# Mutating a minibinder against the sporulation initiation factor Spo0A C-terminal domain-containing protein from Erysipelotrichales

Target: MYYSCRRNNFMNENANINEDISALLDTLEIPHHTGYSYLHTALLIAHDQPRLLAACMENFYAAIAEQYKTSIYHVEEELKHTLTAMFLAGNFKKQQLILHTLHYKQPSLRDFVKMSLNYIQIKSRE

Starting binder: SPKKTEAEVEKILEEGAKVLREHPEIFKEFLEKSSYSEEEKETLTRRFKRNIRDIKEFTLERANQ

The two are predicted to dock like this:
């Protein structure tokens, strides 16, 4: 149970999720374009509502599309493009460290988000 | 289980790196379809070349184990 006797020093373990997400995306060297913003939002949504990753991905894309006032098609297209950019020209060594697996193809959004949030969660406990 | 072994992962990486080295037009076509600025394209190109070197180095280290 996490409500242990270390209450007075506890607050630094609750890292600002927005800052942690930005730090992760920058470490992976993801370009600061529209897809960066969509990935940031995807990680935030999945952090707040993890059940969406287990469900139909169209509803997940729809949540992003609604926030950015664009179509589901554009969200999916931009996310695929940005994951391809990361695969080709992101930081290979950090991808191995953070994502734990090497992909022979563009990683799925689902896998990227799951592994990224796992890394952030582990890191926040240091 | 369908989980990949370490040997299968290394083969996939070697095949991927080989494809990218033998087909430099893949990255060029990716950039041409993009909306990146010329400055950003230069940065991505440097990083792509770094990645090819890093993948090759990583593969060679595992082959020497």

The structures here are computed, and every effect on binding is a prediction drawn from them rather than a measurement.

## Lys33Thr

Change: Lys33Thr. Predicted effect on the binder's hold on the target: neither tighter nor looser. Lys33, in the binder's first helix, has no lasting target contact, and threonine only grazes target His81. Binder Tyr36 loses its hydrogen bond to that histidine at no evident cost. The starting design remains the reference.

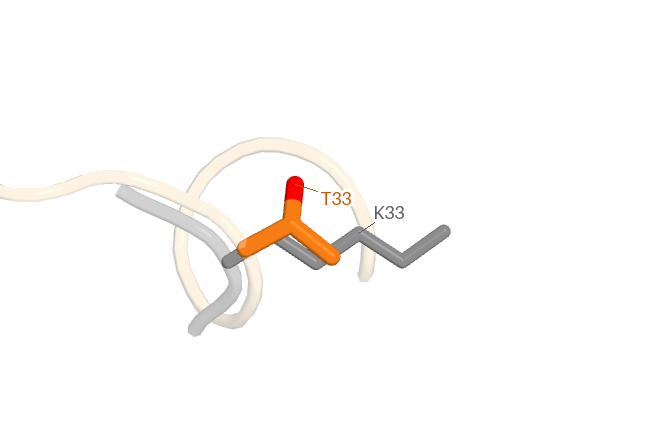
Lys33Thr, with the old side chain gray and the new one orange; target residues, blue in these close-ups, are too distant to appear. Each close-up shows one of several predicted models, with close polar atoms joined by dashes; the text goes by what most predictions agree on, which may be fewer bonds.

## Arg62Glu

For the Arg62Glu mutant, predicted affinity improves. Arg62, late in the second helix, makes no steady contact, whereas glutamate forms a salt bridge with target Lys93. Reversing the charge near a lysine plausibly explains the gain, although binder Ile12 also picks up target Phe92 and His103. This mutant becomes the reference.

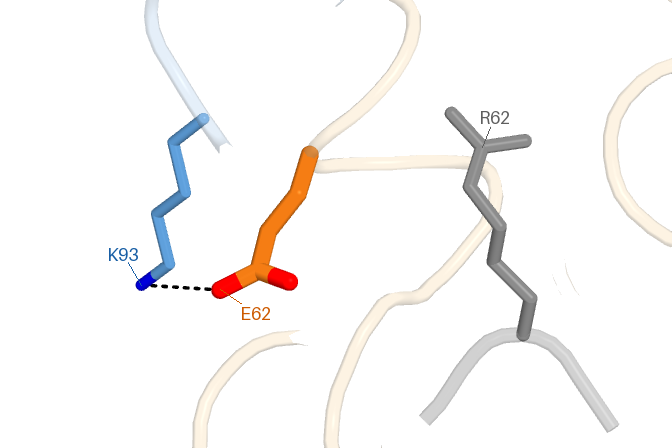
Arg62Glu with target Lys93, the old binder overlaid on the new pose.

## Glu15Asp, Leu44Ile and Phe48Arg

As a result of Glu15Asp, Leu44Ile and Phe48Arg, computed affinity decreases. The shorter Asp15 hardly reaches target Tyr104, and residue 44 trades target Ala89 for Pro31. Phe48 rests against target Leu88, which arginine only brushes. A charge is probably ill suited to this nonpolar patch, but the mutations are not tested separately.

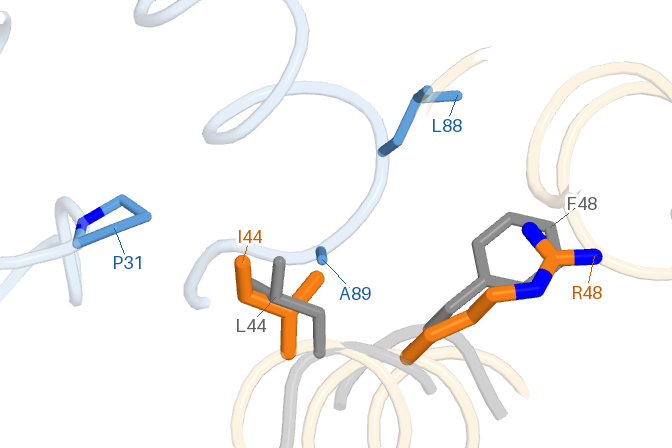
Leu44Ile and Phe48Arg with target Pro31, Leu88 and Ala89.

## Glu8Phe

Glu8Phe modifies the first helix, and predicted affinity falls. Glutamate lies against target Leu102, but the more hydrophobic phenylalanine finds no stable partner. The binder also loses the Glu62 salt bridge and Ile12's contacts with target Phe92 and His103, suggesting a disturbance beyond the mutated site.

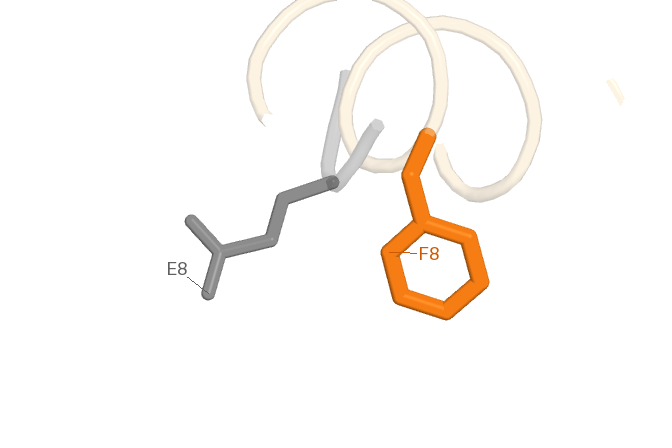
Glu8Phe, with the old binder overlaid on the new pose and no target residue near enough to draw.

## Ile55Gln

Change: Ile55Gln. Modelled effect on binding: essentially none. Isoleucine, in the second helix, touches target Phe92 and Tyr104. Glutamine keeps only Phe92, while binder Phe58 gains target Lys93. The site appears to tolerate a polar side chain, and the reference is unchanged.

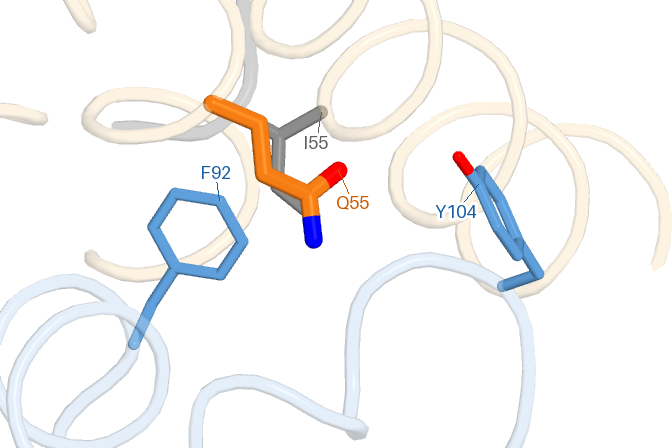
Ile55Gln with target Phe92 and Tyr104.

## Lys11Ala, Phe30Leu and Tyr36Phe

For the mutant combining Lys11Ala, Phe30Leu and Tyr36Phe, predicted affinity declines sharply. The binder shifts on the target, and Ala11 lacks the lysine's contact with target His103. Residue 30 leaves target His81, Thr84, Ala85 and Leu88 for Phe87 and Gln106. Residue 36, in the loop, moves off target Pro31 and His33 into much of the vacated site. No single mutation can be blamed for this rearrangement.

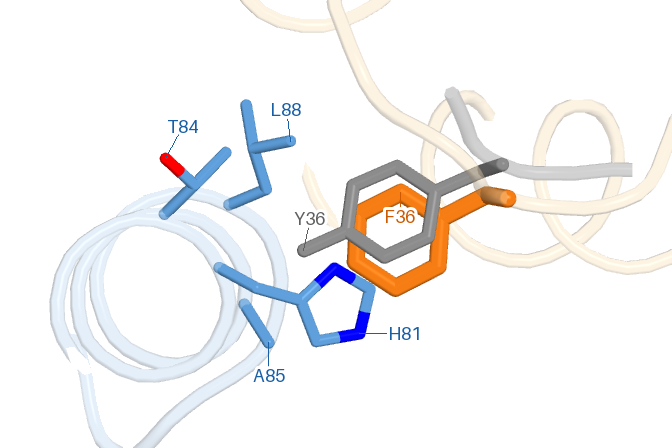
Tyr36Phe with target His81, Thr84, Ala85 and Leu88, the old binder overlaid on the new pose.

## Thr59Ile

With Thr59Ile, computed affinity increases. Threonine has no steady partner, and isoleucine makes only glancing contact with target His103, which hardly explains the gain. It may come from adjustments elsewhere: binder Val19 meets His103, and binder His23 settles against target Phe87 and Leu88, although binder Asn51 gives up hydrogen bonds to the backbone of target Leu88 and Phe92. The mutation joins Arg62Glu in the reference.

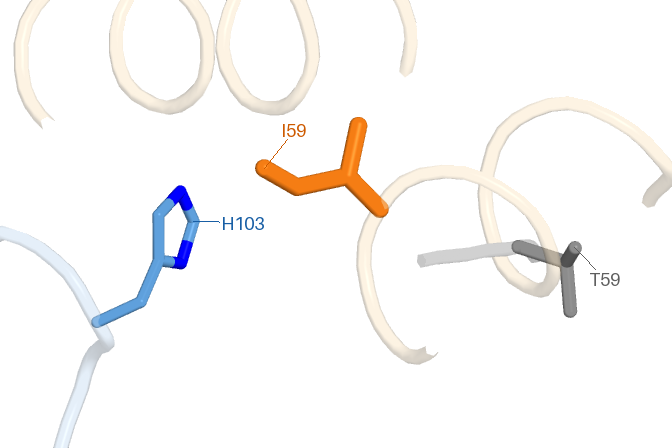
Thr59Ile with target His103, the old binder overlaid on the new pose.

## His23Lys, Phe30Leu and Phe58Glu

His23Lys, Phe30Leu and Phe58Glu modify both helices, and predicted affinity holds steady. Lys23 retains target Phe87 and Leu88 and adds a hydrogen bond to the His103 backbone. Leu30 keeps target His81, Thr84 and Ala85 but misses Leu88. Glu58 stays against target Phe92 and now hydrogen-bonds to Gln96. Gains and losses may cancel, and none of these mutations is kept.

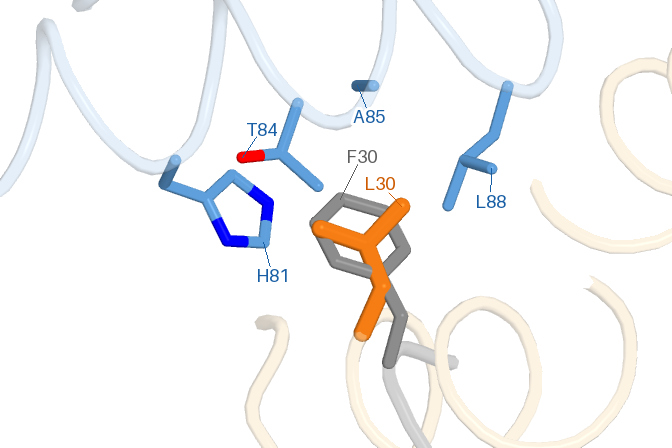
Phe30Leu with target His81, Thr84, Ala85 and Leu88.

## Tyr36Phe, Asn51Phe and Ile55Val

Change: Tyr36Phe, Asn51Phe and Ile55Val. Predicted hold on the target: much looser. Phe36 cannot hydrogen-bond to target His81, and Val55 keeps target Phe92 but loses His103. In the reference, Asn51 of the second helix hydrogen-bonds to the backbone of target Phe87 and Gly90. Phenylalanine offers only nonpolar contact with Leu88 and Phe92, probably leaving those backbone groups unsatisfied, though its effect is not isolated.

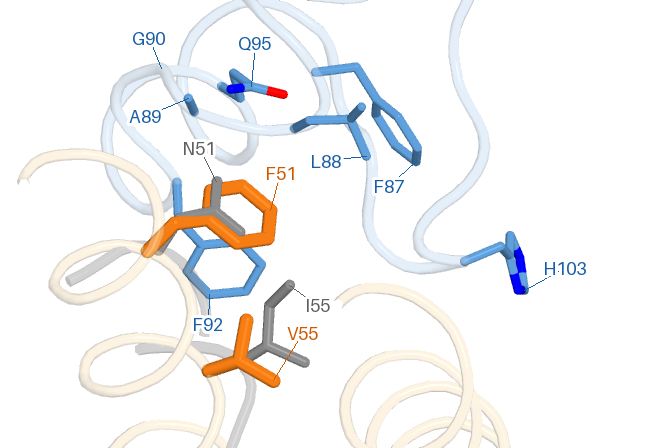
Asn51Phe and Ile55Val with target Phe87, Leu88, Ala89, Gly90, Phe92, Gln95 and His103.

## Arg50Leu

For the Arg50Leu mutant, modelled affinity declines. Arginine reaches from the second helix to form a salt bridge with target Glu29 and a hydrogen bond to the Gly90 backbone. Leucine can do neither and finds no lasting contact, so these polar target loops seem to call for a long, positively charged partner.

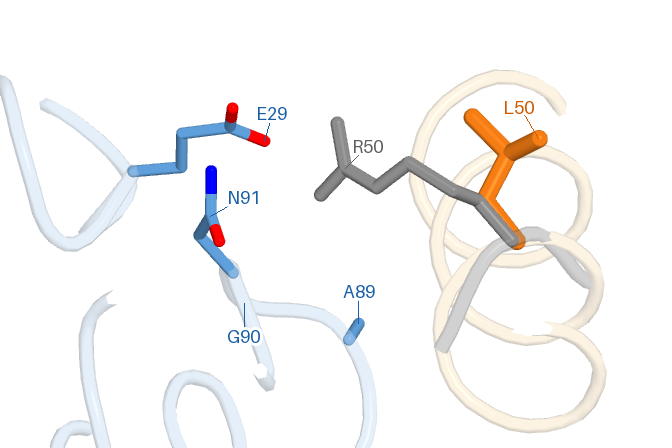
Arg50Leu with target Glu29, Ala89, Gly90 and Asn91.

## Tyr36Phe, Arg47Gly and Ile55Val

As a result of Tyr36Phe, Arg47Gly and Ile55Val, predicted affinity increases. Phe36 forgoes the hydrogen bond to target His81 but lies against Pro31, His33 and His81. Val55 retains target Phe92 and His103. Gly47 surrenders the arginine's salt bridge with target Glu29, while binder Phe48 and Asn51 gain target Ala89, perhaps because removing bulk lets the helix sit closer.

Credit cannot be divided, and all three mutations enter the reference. Because Tyr36Phe and Ile55Val also accompany Asn51Phe, the comparison points to that mutation as the likely cause of the earlier loss.

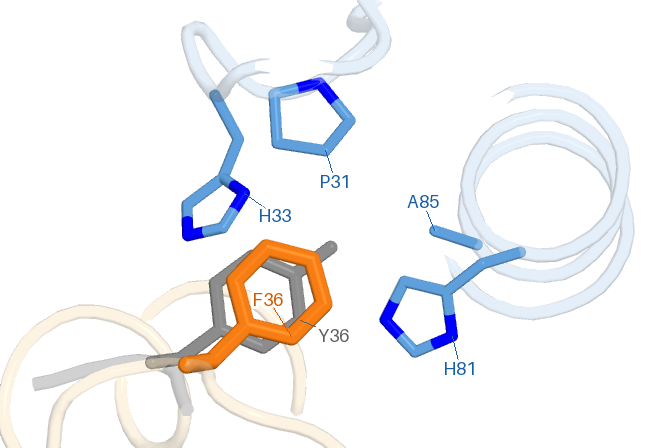
Tyr36Phe with target Pro31, His33, His81 and Ala85.

## Ile12Val

Ile12Val trims a side chain in the first helix, and computed affinity holds steady. Residue 12 no longer has a steady target contact in the reference, and valine makes none either, so there is apparently little to lose. Isoleucine stays.

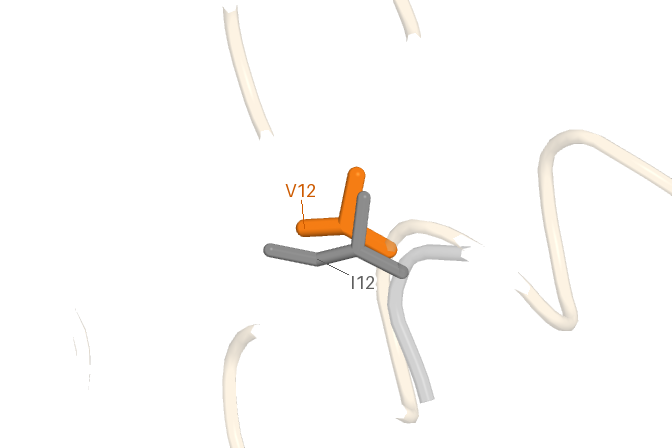
Ile12Val, with no target residue near enough to draw.

## Ser34Thr

Change: Ser34Thr. Expected effect on the binder's hold: neither tighter nor looser. With its extra methyl group, this loop residue goes from grazing target His81 to resting against it, but binder Phe36 loses that same histidine. The exchange seems even, despite a new hydrogen bond from binder Glu40 to target His33. Serine is retained.

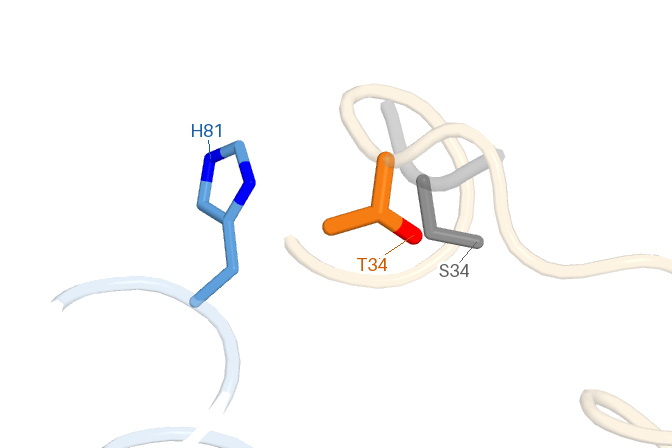
Ser34Thr with target His81.

## Phe58Tyr

For the Phe58Tyr mutant, predicted affinity is about the same. Either ring sits against target Phe92, Gln96 and His103, and the added hydroxyl makes no new interaction. The reference keeps phenylalanine.

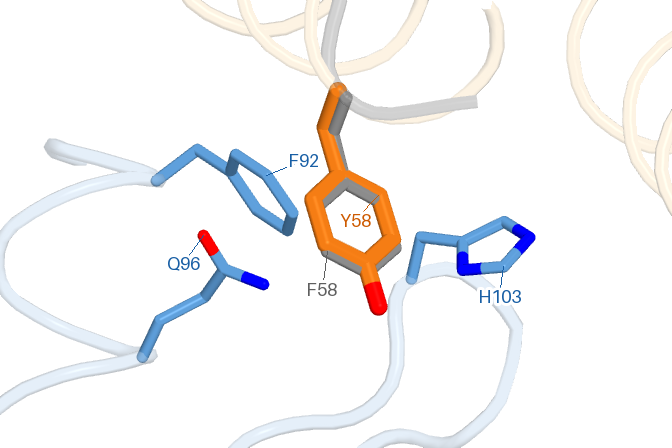
Phe58Tyr with target Phe92, Gln96 and His103.

## Phe48Leu

As a result of Phe48Leu, modelled affinity decreases steeply. Phenylalanine spans target Leu88 and Ala89, whereas leucine reaches only Leu88. Binder Val19, Phe36 and Asn51 also lose contacts, and new hydrogen bonds from binder Ser35 to target His33 and Glu78 do not compensate. Hydrophobicity alone thus seems insufficient, and the broad ring may seat the whole interface, consistent with the predicted loss in the mutant containing Phe48Arg.

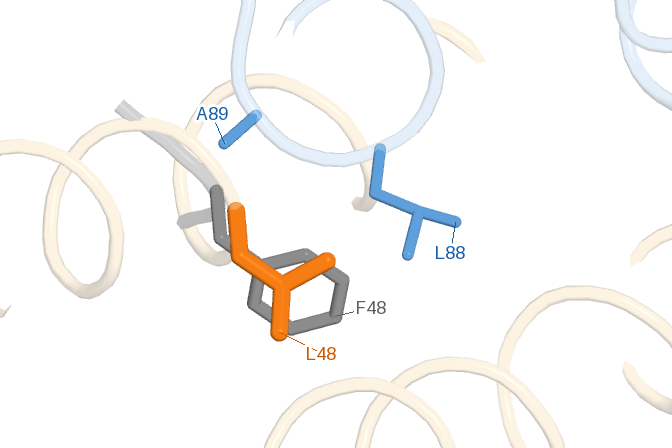
Phe48Leu with target Leu88 and Ala89.

## Val9Ala, Ile26Met and Ile52Phe

When the binder takes on Val9Ala, Ile26Met and Ile52Phe, its predicted affinity holds steady. Residues 9 and 52 have no lasting target contact before or after. Met26 reaches target Phe87 and Leu88, where isoleucine only skims Leu88, but binder Leu44 and Phe48 lose target Ala89, perhaps offsetting the gain. The reference stands.

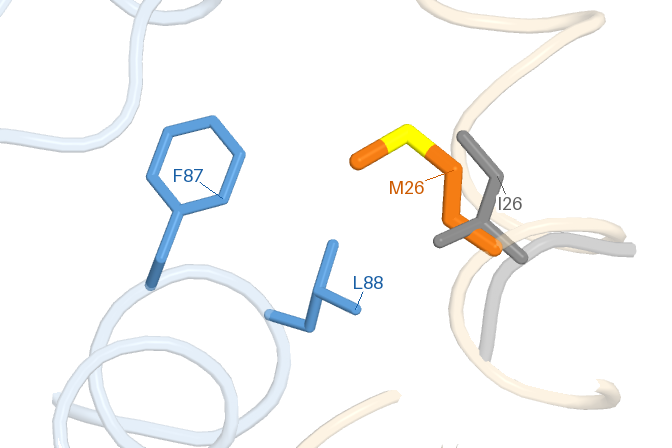
Ile26Met with target Phe87 and Leu88.

## What the target asks of a binder

The best design carries Tyr36Phe, Arg47Gly, Ile55Val, Thr59Ile and Arg62Glu. It is predicted to bind far better than the starting design, through a confidently modelled interface.

Final binder: SPKKTEAEVEKILEEGAKVLREHPEIFKEFLEKSSFSEEEKETLTRGFKRNIRDVKEFILEEANQ

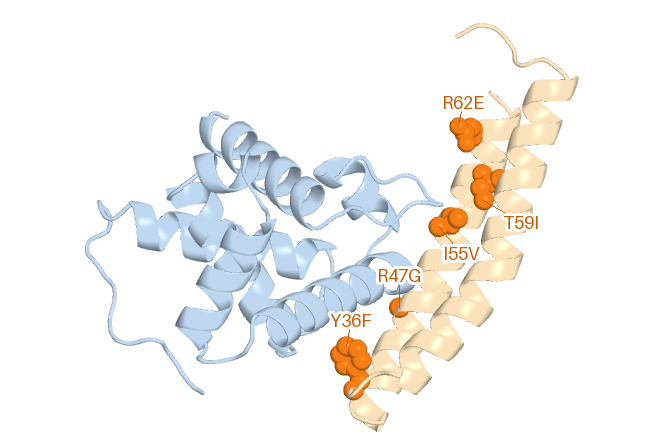
The final complex, with the target pale blue, the binder pale orange and the side chains that differ from the start as orange spheres.

The predictions favor nonpolar cover for the target helix running from His81 to Ala89, supplied by binder Phe27, Phe30, Leu44 and especially the ring of Phe48, with His23 alongside. Binder Phe36 extends this cover to target Pro31 and His33 and needs no hydroxyl. Around target Phe92 and His103, binder Val19, Val55, Phe58 and Ile59 provide further packing, with some latitude at positions 55 and 58.

Among polar residues, the models favor binder Arg50 facing target Glu29 and, less directly, Asn51 bonding to the backbone of target Phe87 and Gly90. Glutamate is preferred to arginine at binder position 62, although its salt bridge is not a steady feature of the final model. The salt bridge from binder Arg47 appears dispensable.

The predictions argue against shrinking Phe48 and probably against putting a charge there. They also disfavor hydrophobic replacements for Arg50 or Asn51, and phenylalanine at position 8, which finds nothing on the target to rest against.